User: The target is a DUF6036 domain-containing protein from Roseobacteraceae: MRRAEVAHIVRAAKAITSEREFVLIGSQAAHLSIENLPPEMLQSGELDIYPLRHPDLADLLDGAIGEGSSFHATRGYYAQGVGPETAKLPEGWKDRAIRVSTPPMDGAVAIAPEIHDLCASKAVANRPKDREYIEAAITAKIVEPMILNKRIGQVEGVDADVLDVVRGWLSSFA

The starting design is a 68-residue minibinder: QPPADFSEEDLEAALAHFAKAVERIKKSGSKKAKKYFTAEYLFLMRQARGNEKLRREFRQHYEQVINQ

Predicted structure:
Amino acid sequence: MRRAEVAHIVRAAKAITSEREFVLIGSQAAHLSIENLPPEMLQSGELDIYPLRHPDLADLLDGAIGEGSSFHATRGYYAQGVGPETAKLPEGWKDRAIRVSTPPMDGAVAIAPEIHDLCASKAVANRPKDREYIEAAITAKIVEPMILNKRIGQVEGVDADVLDVVRGWLSSFA
Amino acid sequence: QPPADFSEEDLEAALAHFAKAVERIKKSGSKKAKKYFTAEYLFLMRQARGNEKLRREFRQHYEQVINQ
């Protein structure tokens, strides 16, 4: 996705839910903090989003502008309604979060985890696409492996076996 | 006032897509599918603000679902 498409979804989310503040997670949330993303970080047409104060309203976003909607068919990108539990973010992520409100957002505010917190949540999810995303971010100097490793240790509720696998993989970038 | 995101061309494409869903939802639509269709309808009606022809066409299709 492109930054303008992220802003479009955020504006639409405000119109649909009457909420003002939205948390973005997943691969395309990086547009809030990083201006020039490498191609491997741009591959998705999905923006994972929920209203900060009323996360249960994310279901309306699935209906109105989600996958398979007329919005998706017309624009080629879409919202995926998610919740606070969808991403396992590091402790303290809210204090580091990026808040953006631009004219295209029409008074809405987008909130995304700082890039190392975002990548930590993806690292513990540990899907092949998450590893490709993180590798591209490291190669582009967007993410520093040592900082990422520290943030992964701040994610609560991660199985020790998962943590060992992820940290073993990260050591390969040293 | 919020600016319209959809051009008239975008709205016409959306109308064609929206209309195709009517028969599927009438025949086999769950309560969840109808809720999603309603959320989509309300969004499209907002995007079509100022275009009464397109708003009438969206409404006619939507009413086929809710009036069965």
């Amino acid at each position: 996705m492109r930054r303008a498409e992220v802003a479009h979804i955020v504006r639409a989310a405000k119109a649909i839910t009457s909420e003002r503040e939205f948390v973005l997670i997943g691969s395309q949330a990086a547009h809030l903090s990083i201006e020039n993303l490498p191609p491997e970080m741009l591959q998705s047409g999905e923006l994972d989003i929920y209203p900060l104060r009323h996360p249960d309203l994310a279901d309306l976003l699935d209906g109105a502008i989600g996958e398979g909607s007329s919005f998706h068919a017309t624009r080629g990108y879409y919202a995926q309604g998610v919740g606070p539990e969808t991403a396992k973010l590091p402790e303290g992520w809210k204090d580091r979060a990026i808040r953006v409100s631009t004219p295209p957002m029409d008074g809405a505010v987008a909130i995304a985890p700082e890039i190392h917190d975002l990548c930590a949540s993806k690292a513990v999810a540990n899907r092949p696409k998450d590893r490709e995303y993180i590798e591209a971010a490291i190669t582009a100097k967007i993410v520093e492996p040592m900082i990422l490793n520290k943030r992964i240790g701040q994610v609560e509720g991660v199985d020790a076996d998962v943590l060992d696998v992820v940290r073993g993989w990260l050591s390969s970038f040293a | 006032q919020p600016p319209a995101d959809f051009s008239e061309e975008d709205l016409e494409a959306a109308l064609a897509h929206f209309a195709k869903a009517v028969e599927r939802i009438k025949k086999s639509g769950s309560k969840k599918a109808k809720k999603y269709f309603t959320a989509e309808y309300l969004f499209l009606m907002r995007q079509a603000r100022g275009n009464e022809k397109l708003r009438r066409e969206f409404r006619q299709h939507y009413e086929q679902v809710i009036n069965q």

Where does it sit?

Expert: On a mostly helical surface spanning the target's A4 to I16 and D59 to Y77. The binder meets it with its N-terminal loop and two helices. All structures and outcomes here come from a prediction model, not from an assay. Each variant mutates the incumbent, the best binder so far, and is compared with it.

User: What does A39Y do?

Expert: A39, in binder helix 2, touches target G63. The mutation is predicted to stabilize the complex greatly and is carried forward. Tyrosine reaches target L60 and A64 as well, probably covering surface that alanine leaves open.

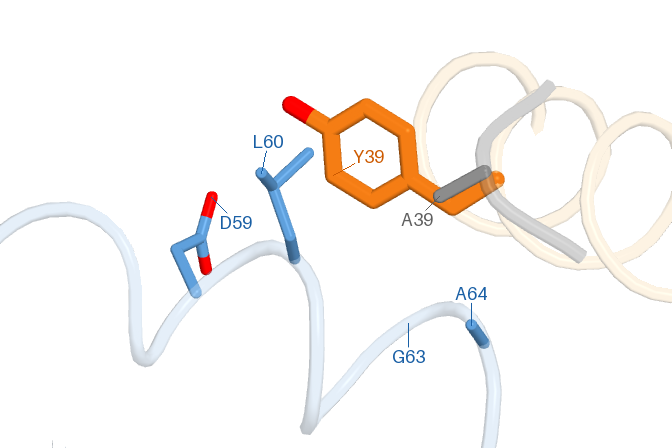
Binder A39Y near target D59, L60, G63 and A64, with the old side chain gray, the new one orange and target residues blue. In every panel, a dashed line is a polar contact in that particular model; the description keeps to bonds found in a majority of the models.

User: And E40S, next door?

Expert: E40 lies against target A64 and S69 and hydrogen-bonds to S70, including its backbone. Predicted binding is essentially unchanged, so E40 stays. Serine only grazes that patch, and binder H17 loses target S69, suggesting these contacts are dispensable here.

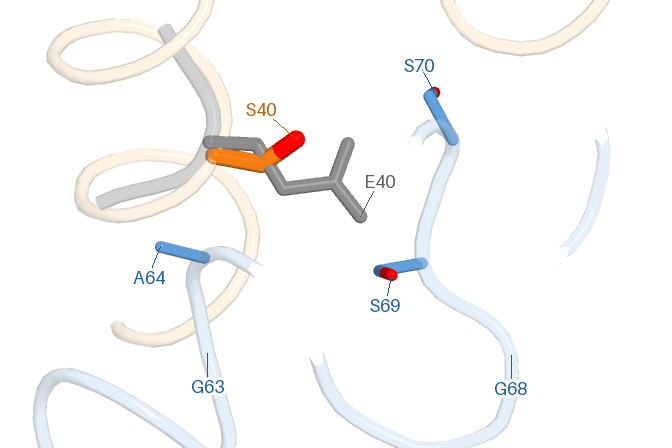
Binder E40S near target G63, A64 and G68 to S70.

User: What about E40K?

Expert: This replaces the same partner of target S70, and scores far below the incumbent. No reliable pose emerges. Since serine is tolerated, the likely trouble is lysine's length or positive charge, more than the missing bonds.

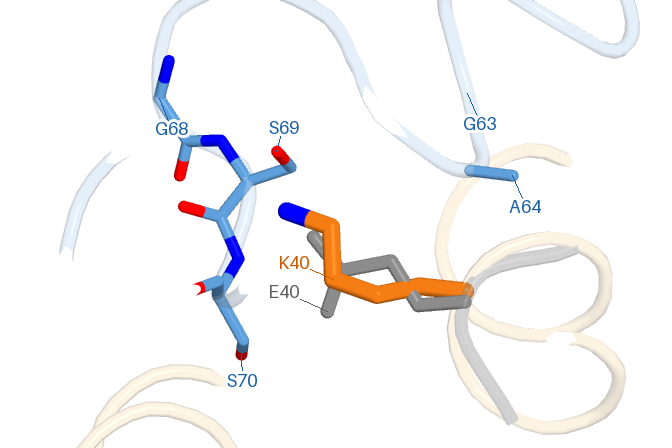
Binder E40K overlaid on the earlier pose, near target G63, A64 and G68 to S70.

User: How does L42R fare?

Expert: L42, in helix 2, has no steady contact with the target. The variant is less likely to bind, by the model. Arginine makes none either, so contacts do not explain the result.

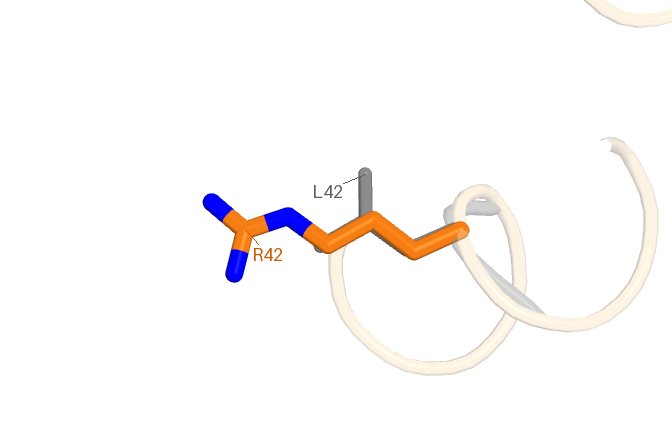
Binder L42R, with no target residue close enough to draw.

User: And A21T?

Expert: A21, in helix 1, also lacks a lasting target contact. Predicted binding is about the same, and alanine stays. Threonine likewise remains clear of the target.

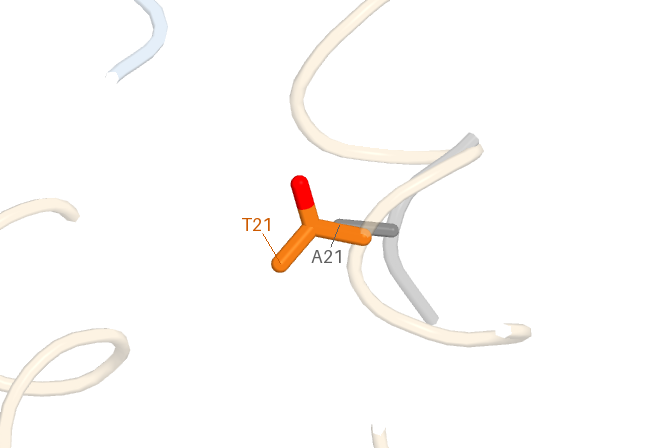
Binder A21T, with no target residue within drawing range.

User: What happens with D5W?

Expert: D5, in the binder's loop, forms a salt bridge with target R11. The mutation is computed to be strongly unfavorable. Tryptophan rests on target H8, R11 and A12, while binder F6 loses target T74 and Y39 loses target A64. The added bulk apparently cannot replace the charge pair.

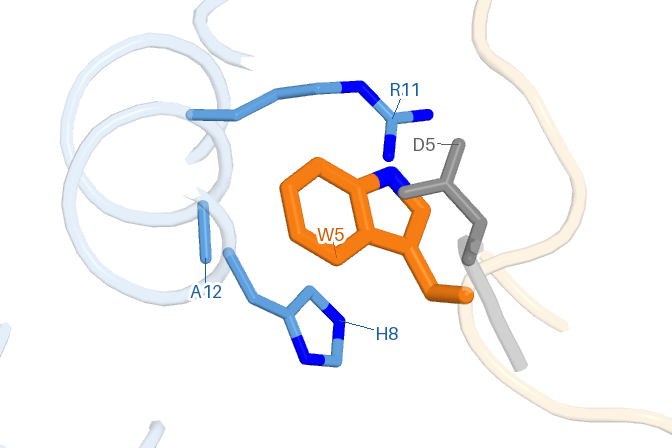
Binder D5W near target H8, R11 and A12.

User: And A4F?

Expert: Binder A4 makes a backbone hydrogen bond to target R75. Predicted binding is sharply reduced. The backbone now bonds to target H8 instead, and the ring lies on target A12, A15 and I16, suggesting that it pulls the loop out of place.

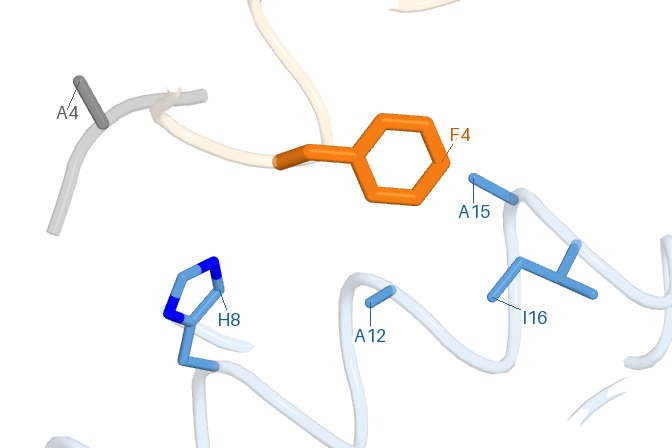
Binder A4F near target H8, A12, A15 and I16, with the old binder overlaid on the new pose.

User: What about D5A+A13E+K35Q+Y36M?

Expert: Binder D5 pairs with target R11, and A13 grazes target T74. K35 pairs with target D59, while Y36 hydrogen-bonds to D59 and covers D62 and G63. The variant scores far below the incumbent. E13 now touches target T74 and M36 keeps the packing, but both salt bridges and the tyrosine's hydrogen bond vanish. Those losses may be responsible, though no mutation is isolated.

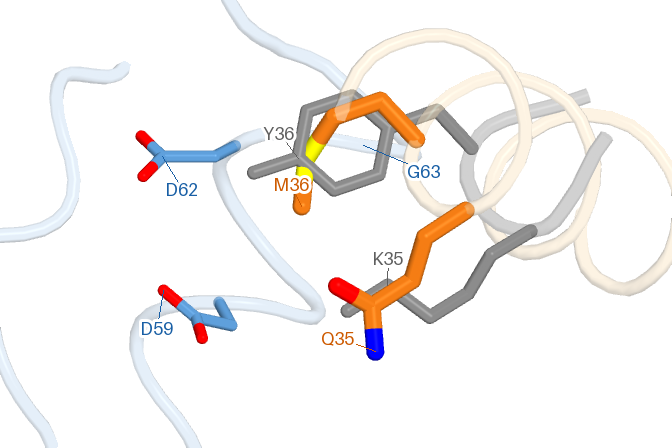
Binder Y36M and K35Q near target D59, D62 and G63.

User: And A13S+Y39W+E40K+L44N?

Expert: Binder A13 and L44 skim target T74 and S70 respectively, Y39 covers target L60, G63 and A64, and E40 bonds to target S70. The set is predicted to destabilize the complex severely, and yields no dependable pose. E40K does that alone, so the others cannot be judged.

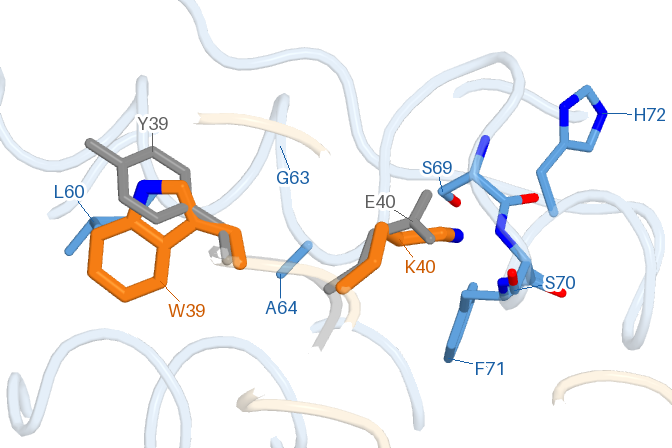
Binder Y39W and E40K overlaid on the earlier pose, near target L60, G63, A64 and S69 to H72.

User: What does P3I do?

Expert: P3, in the binder's loop, sits on target A4, E5 and H8, with a backbone hydrogen bond to R11. Predicted binding is improved, and this becomes the incumbent. Isoleucine keeps those contacts and adds target Y77, plausibly because its branched hydrophobic side chain reaches farther.

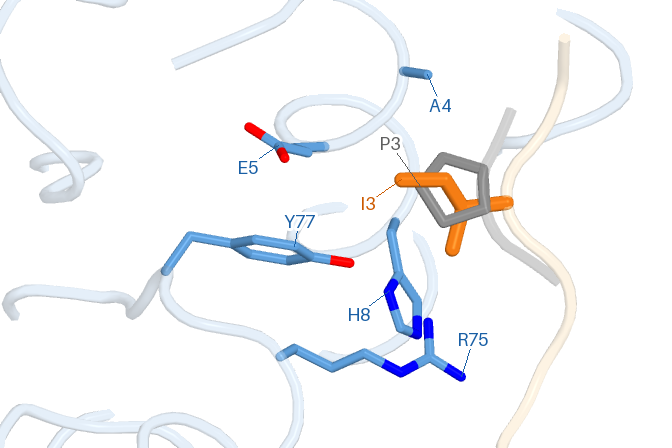
Binder P3I near target A4, E5, H8, R75 and Y77.

User: How about A4D+D10Q+A14Y+R46Y?

Expert: Binder A4 bonds through its backbone to target R75, and D10 forms a salt bridge with R75 while touching T74. Binder A14 brushes target S70 and T74, and R46 brushes target A15. By the model, the variant is far less likely to bind. Its pose is uncertain, so a lost charge pair and crowding by tyrosine are only possible causes.

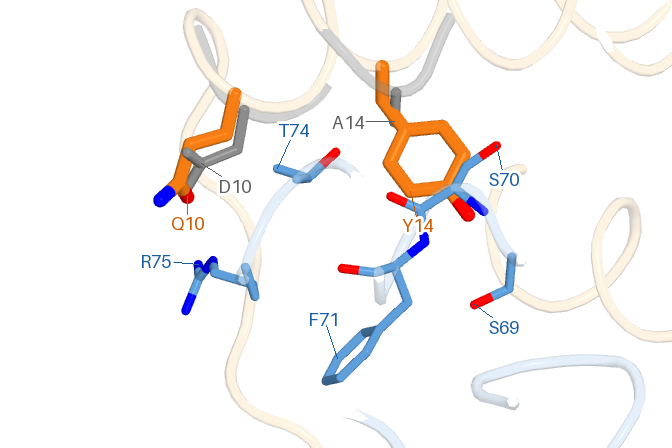
Binder A14Y and D10Q overlaid on the earlier pose, near target S69 to F71, T74 and R75.

User: And I3L+D5M+Y39M+E40Y?

Expert: Binder I3 reaches target Y77, D5 holds target R11 and R75, Y39 spans target D59, L60, G63 and A64, and E40 bonds to target S70. The combination is computed to be highly unfavorable. The model cannot place it confidently, and with loop and helix both altered, the blame cannot be assigned.

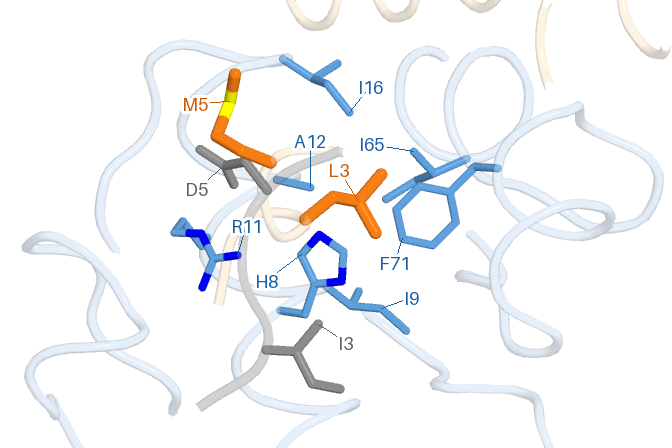
Binder I3L and D5M overlaid on the earlier pose, near target H8, I9, R11, A12, I16, I65 and F71.

User: What about A4P+K35R+E40D+R46I?

Expert: Binder A4, K35 and E40 make polar contacts with target R75, D59 and S70 respectively, while R46 hardly reaches target A15. The variant scores above the incumbent and replaces it. P4, R35 and D40 preserve those polar contacts, and I46 settles on target A15 and I16. Binder F6 gains target H8, and L44 gains target S70. Added packing or a stiffer loop could help, but no single mutation can be credited.

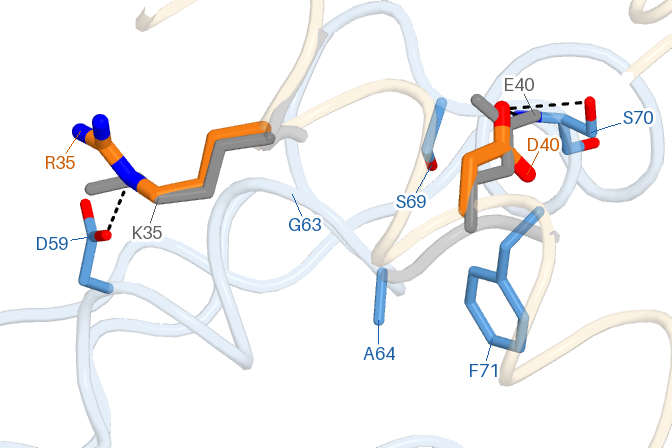
Binder E40D and K35R near target D59, G63, A64 and S69 to F71.

User: And Y39F?

Expert: Y39 lies across target D59, L60, G63 and A64. Predicted binding is greatly reduced, with no trustworthy pose. Only the hydroxyl is removed, so it seems to matter, although Y39 shows no hydrogen bond to the target that would explain why.

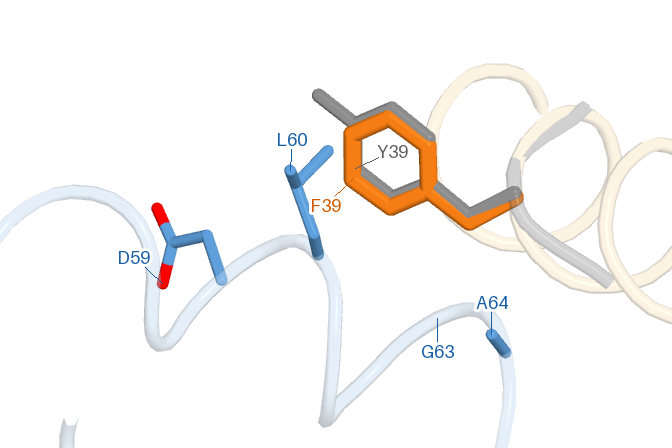
Binder Y39F near target D59, L60, G63 and A64.

User: What does Q1N do?

Expert: Q1, at the binder's tip, just brushes target A4. The variant scores about level with the incumbent, which stays. Asparagine makes the same marginal contact, so this position probably contributes little.

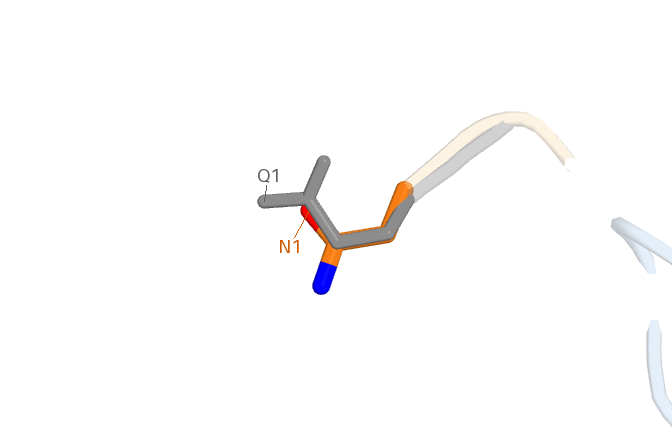
Binder Q1N, with no target residue near enough to draw.

User: And I3A?

Expert: I3 rests on target A4, E5, H8 and Y77, and its backbone bonds to R11. The mutation is predicted to destabilize the complex. Alanine holds no steady contact, and binder P2 loses target P104, suggesting that the larger side chain anchors this end of the loop.

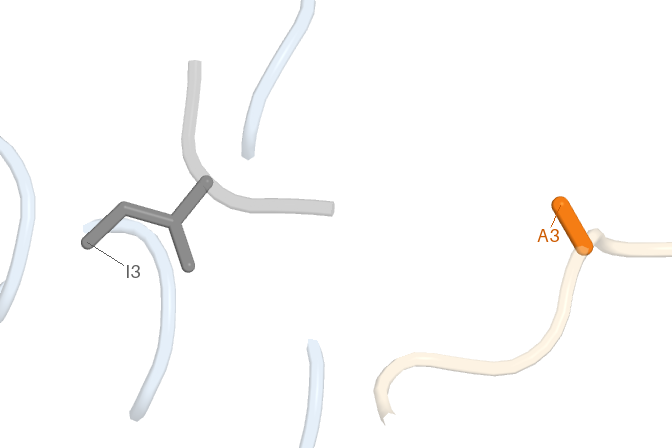
Binder I3A with the old binder overlaid on the new pose, and no target residue close enough to draw.

User: How about I3V+P4S+F6L+D40E?

Expert: Binder I3 fills that same patch, P4 bonds to target R75, F6 nestles among target H8, F71, T74 and R75, and D40 bonds to target S70. The variant scores far below the incumbent. V3 and S4 lose steady contact, and L6 retains only target F71 and R75. Since E40 keeps its bonds, the loosened loop is the likelier cause.

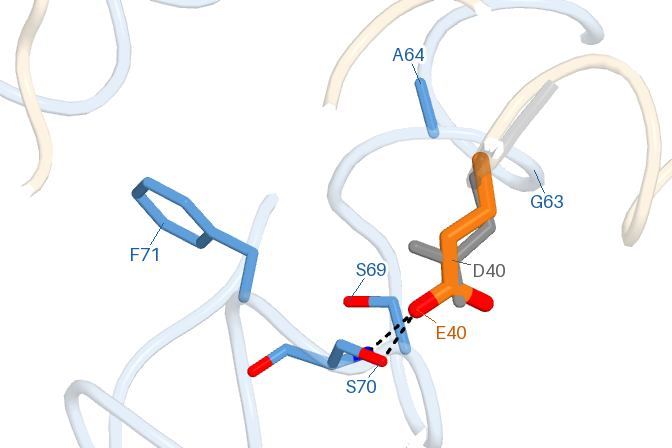
Binder D40E near target G63, A64 and S69 to F71.

User: Which design comes out best overall?

Expert: The one carrying P3I+A4P+K35R+A39Y+E40D+R46I, which scores far above the start and has a confidently predicted interface: QPIPDFSEEDLEAALAHFAKAVERIKKSGSKKAKRYFTYDYLFLMIQARGNEKLRREFRQHYEQVINQ

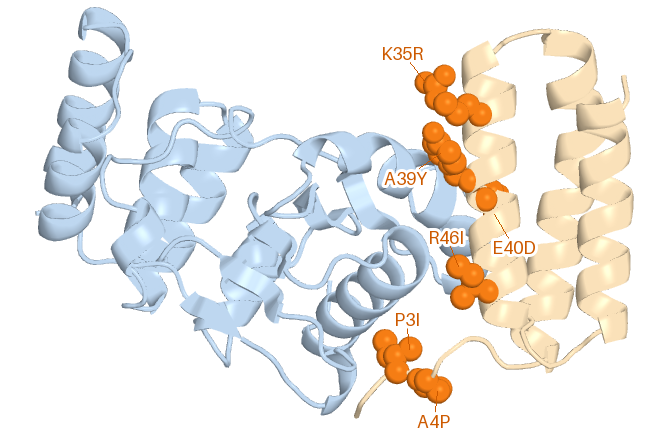
The final complex, with the target pale blue, the binder pale orange and side chains that differ from the start as orange spheres.

User: What does this target want from a binder?

Expert: In the binder's loop, the predictions favor isoleucine at 3 reaching target Y77, a compact residue at 4, and aspartate at 5 paired with target R11. On helix 2 they favor tyrosine specifically at 39, over target L60, G63 and A64, and a small or acidic residue at 40, beside target S70.

Other contacts are retained but never tested singly. Binder D10 pairs with target R75, H17 bonds to target S70, and a basic residue at 35 joins Y36 at target D59. Binder F6 and F43 bring aromatic rings to target F71, while I46 covers target A15 and I16.

The predictions argue against large aromatics at 4 or 5, alanine at 3, phenylalanine at 39, lysine at 40 and arginine at 42.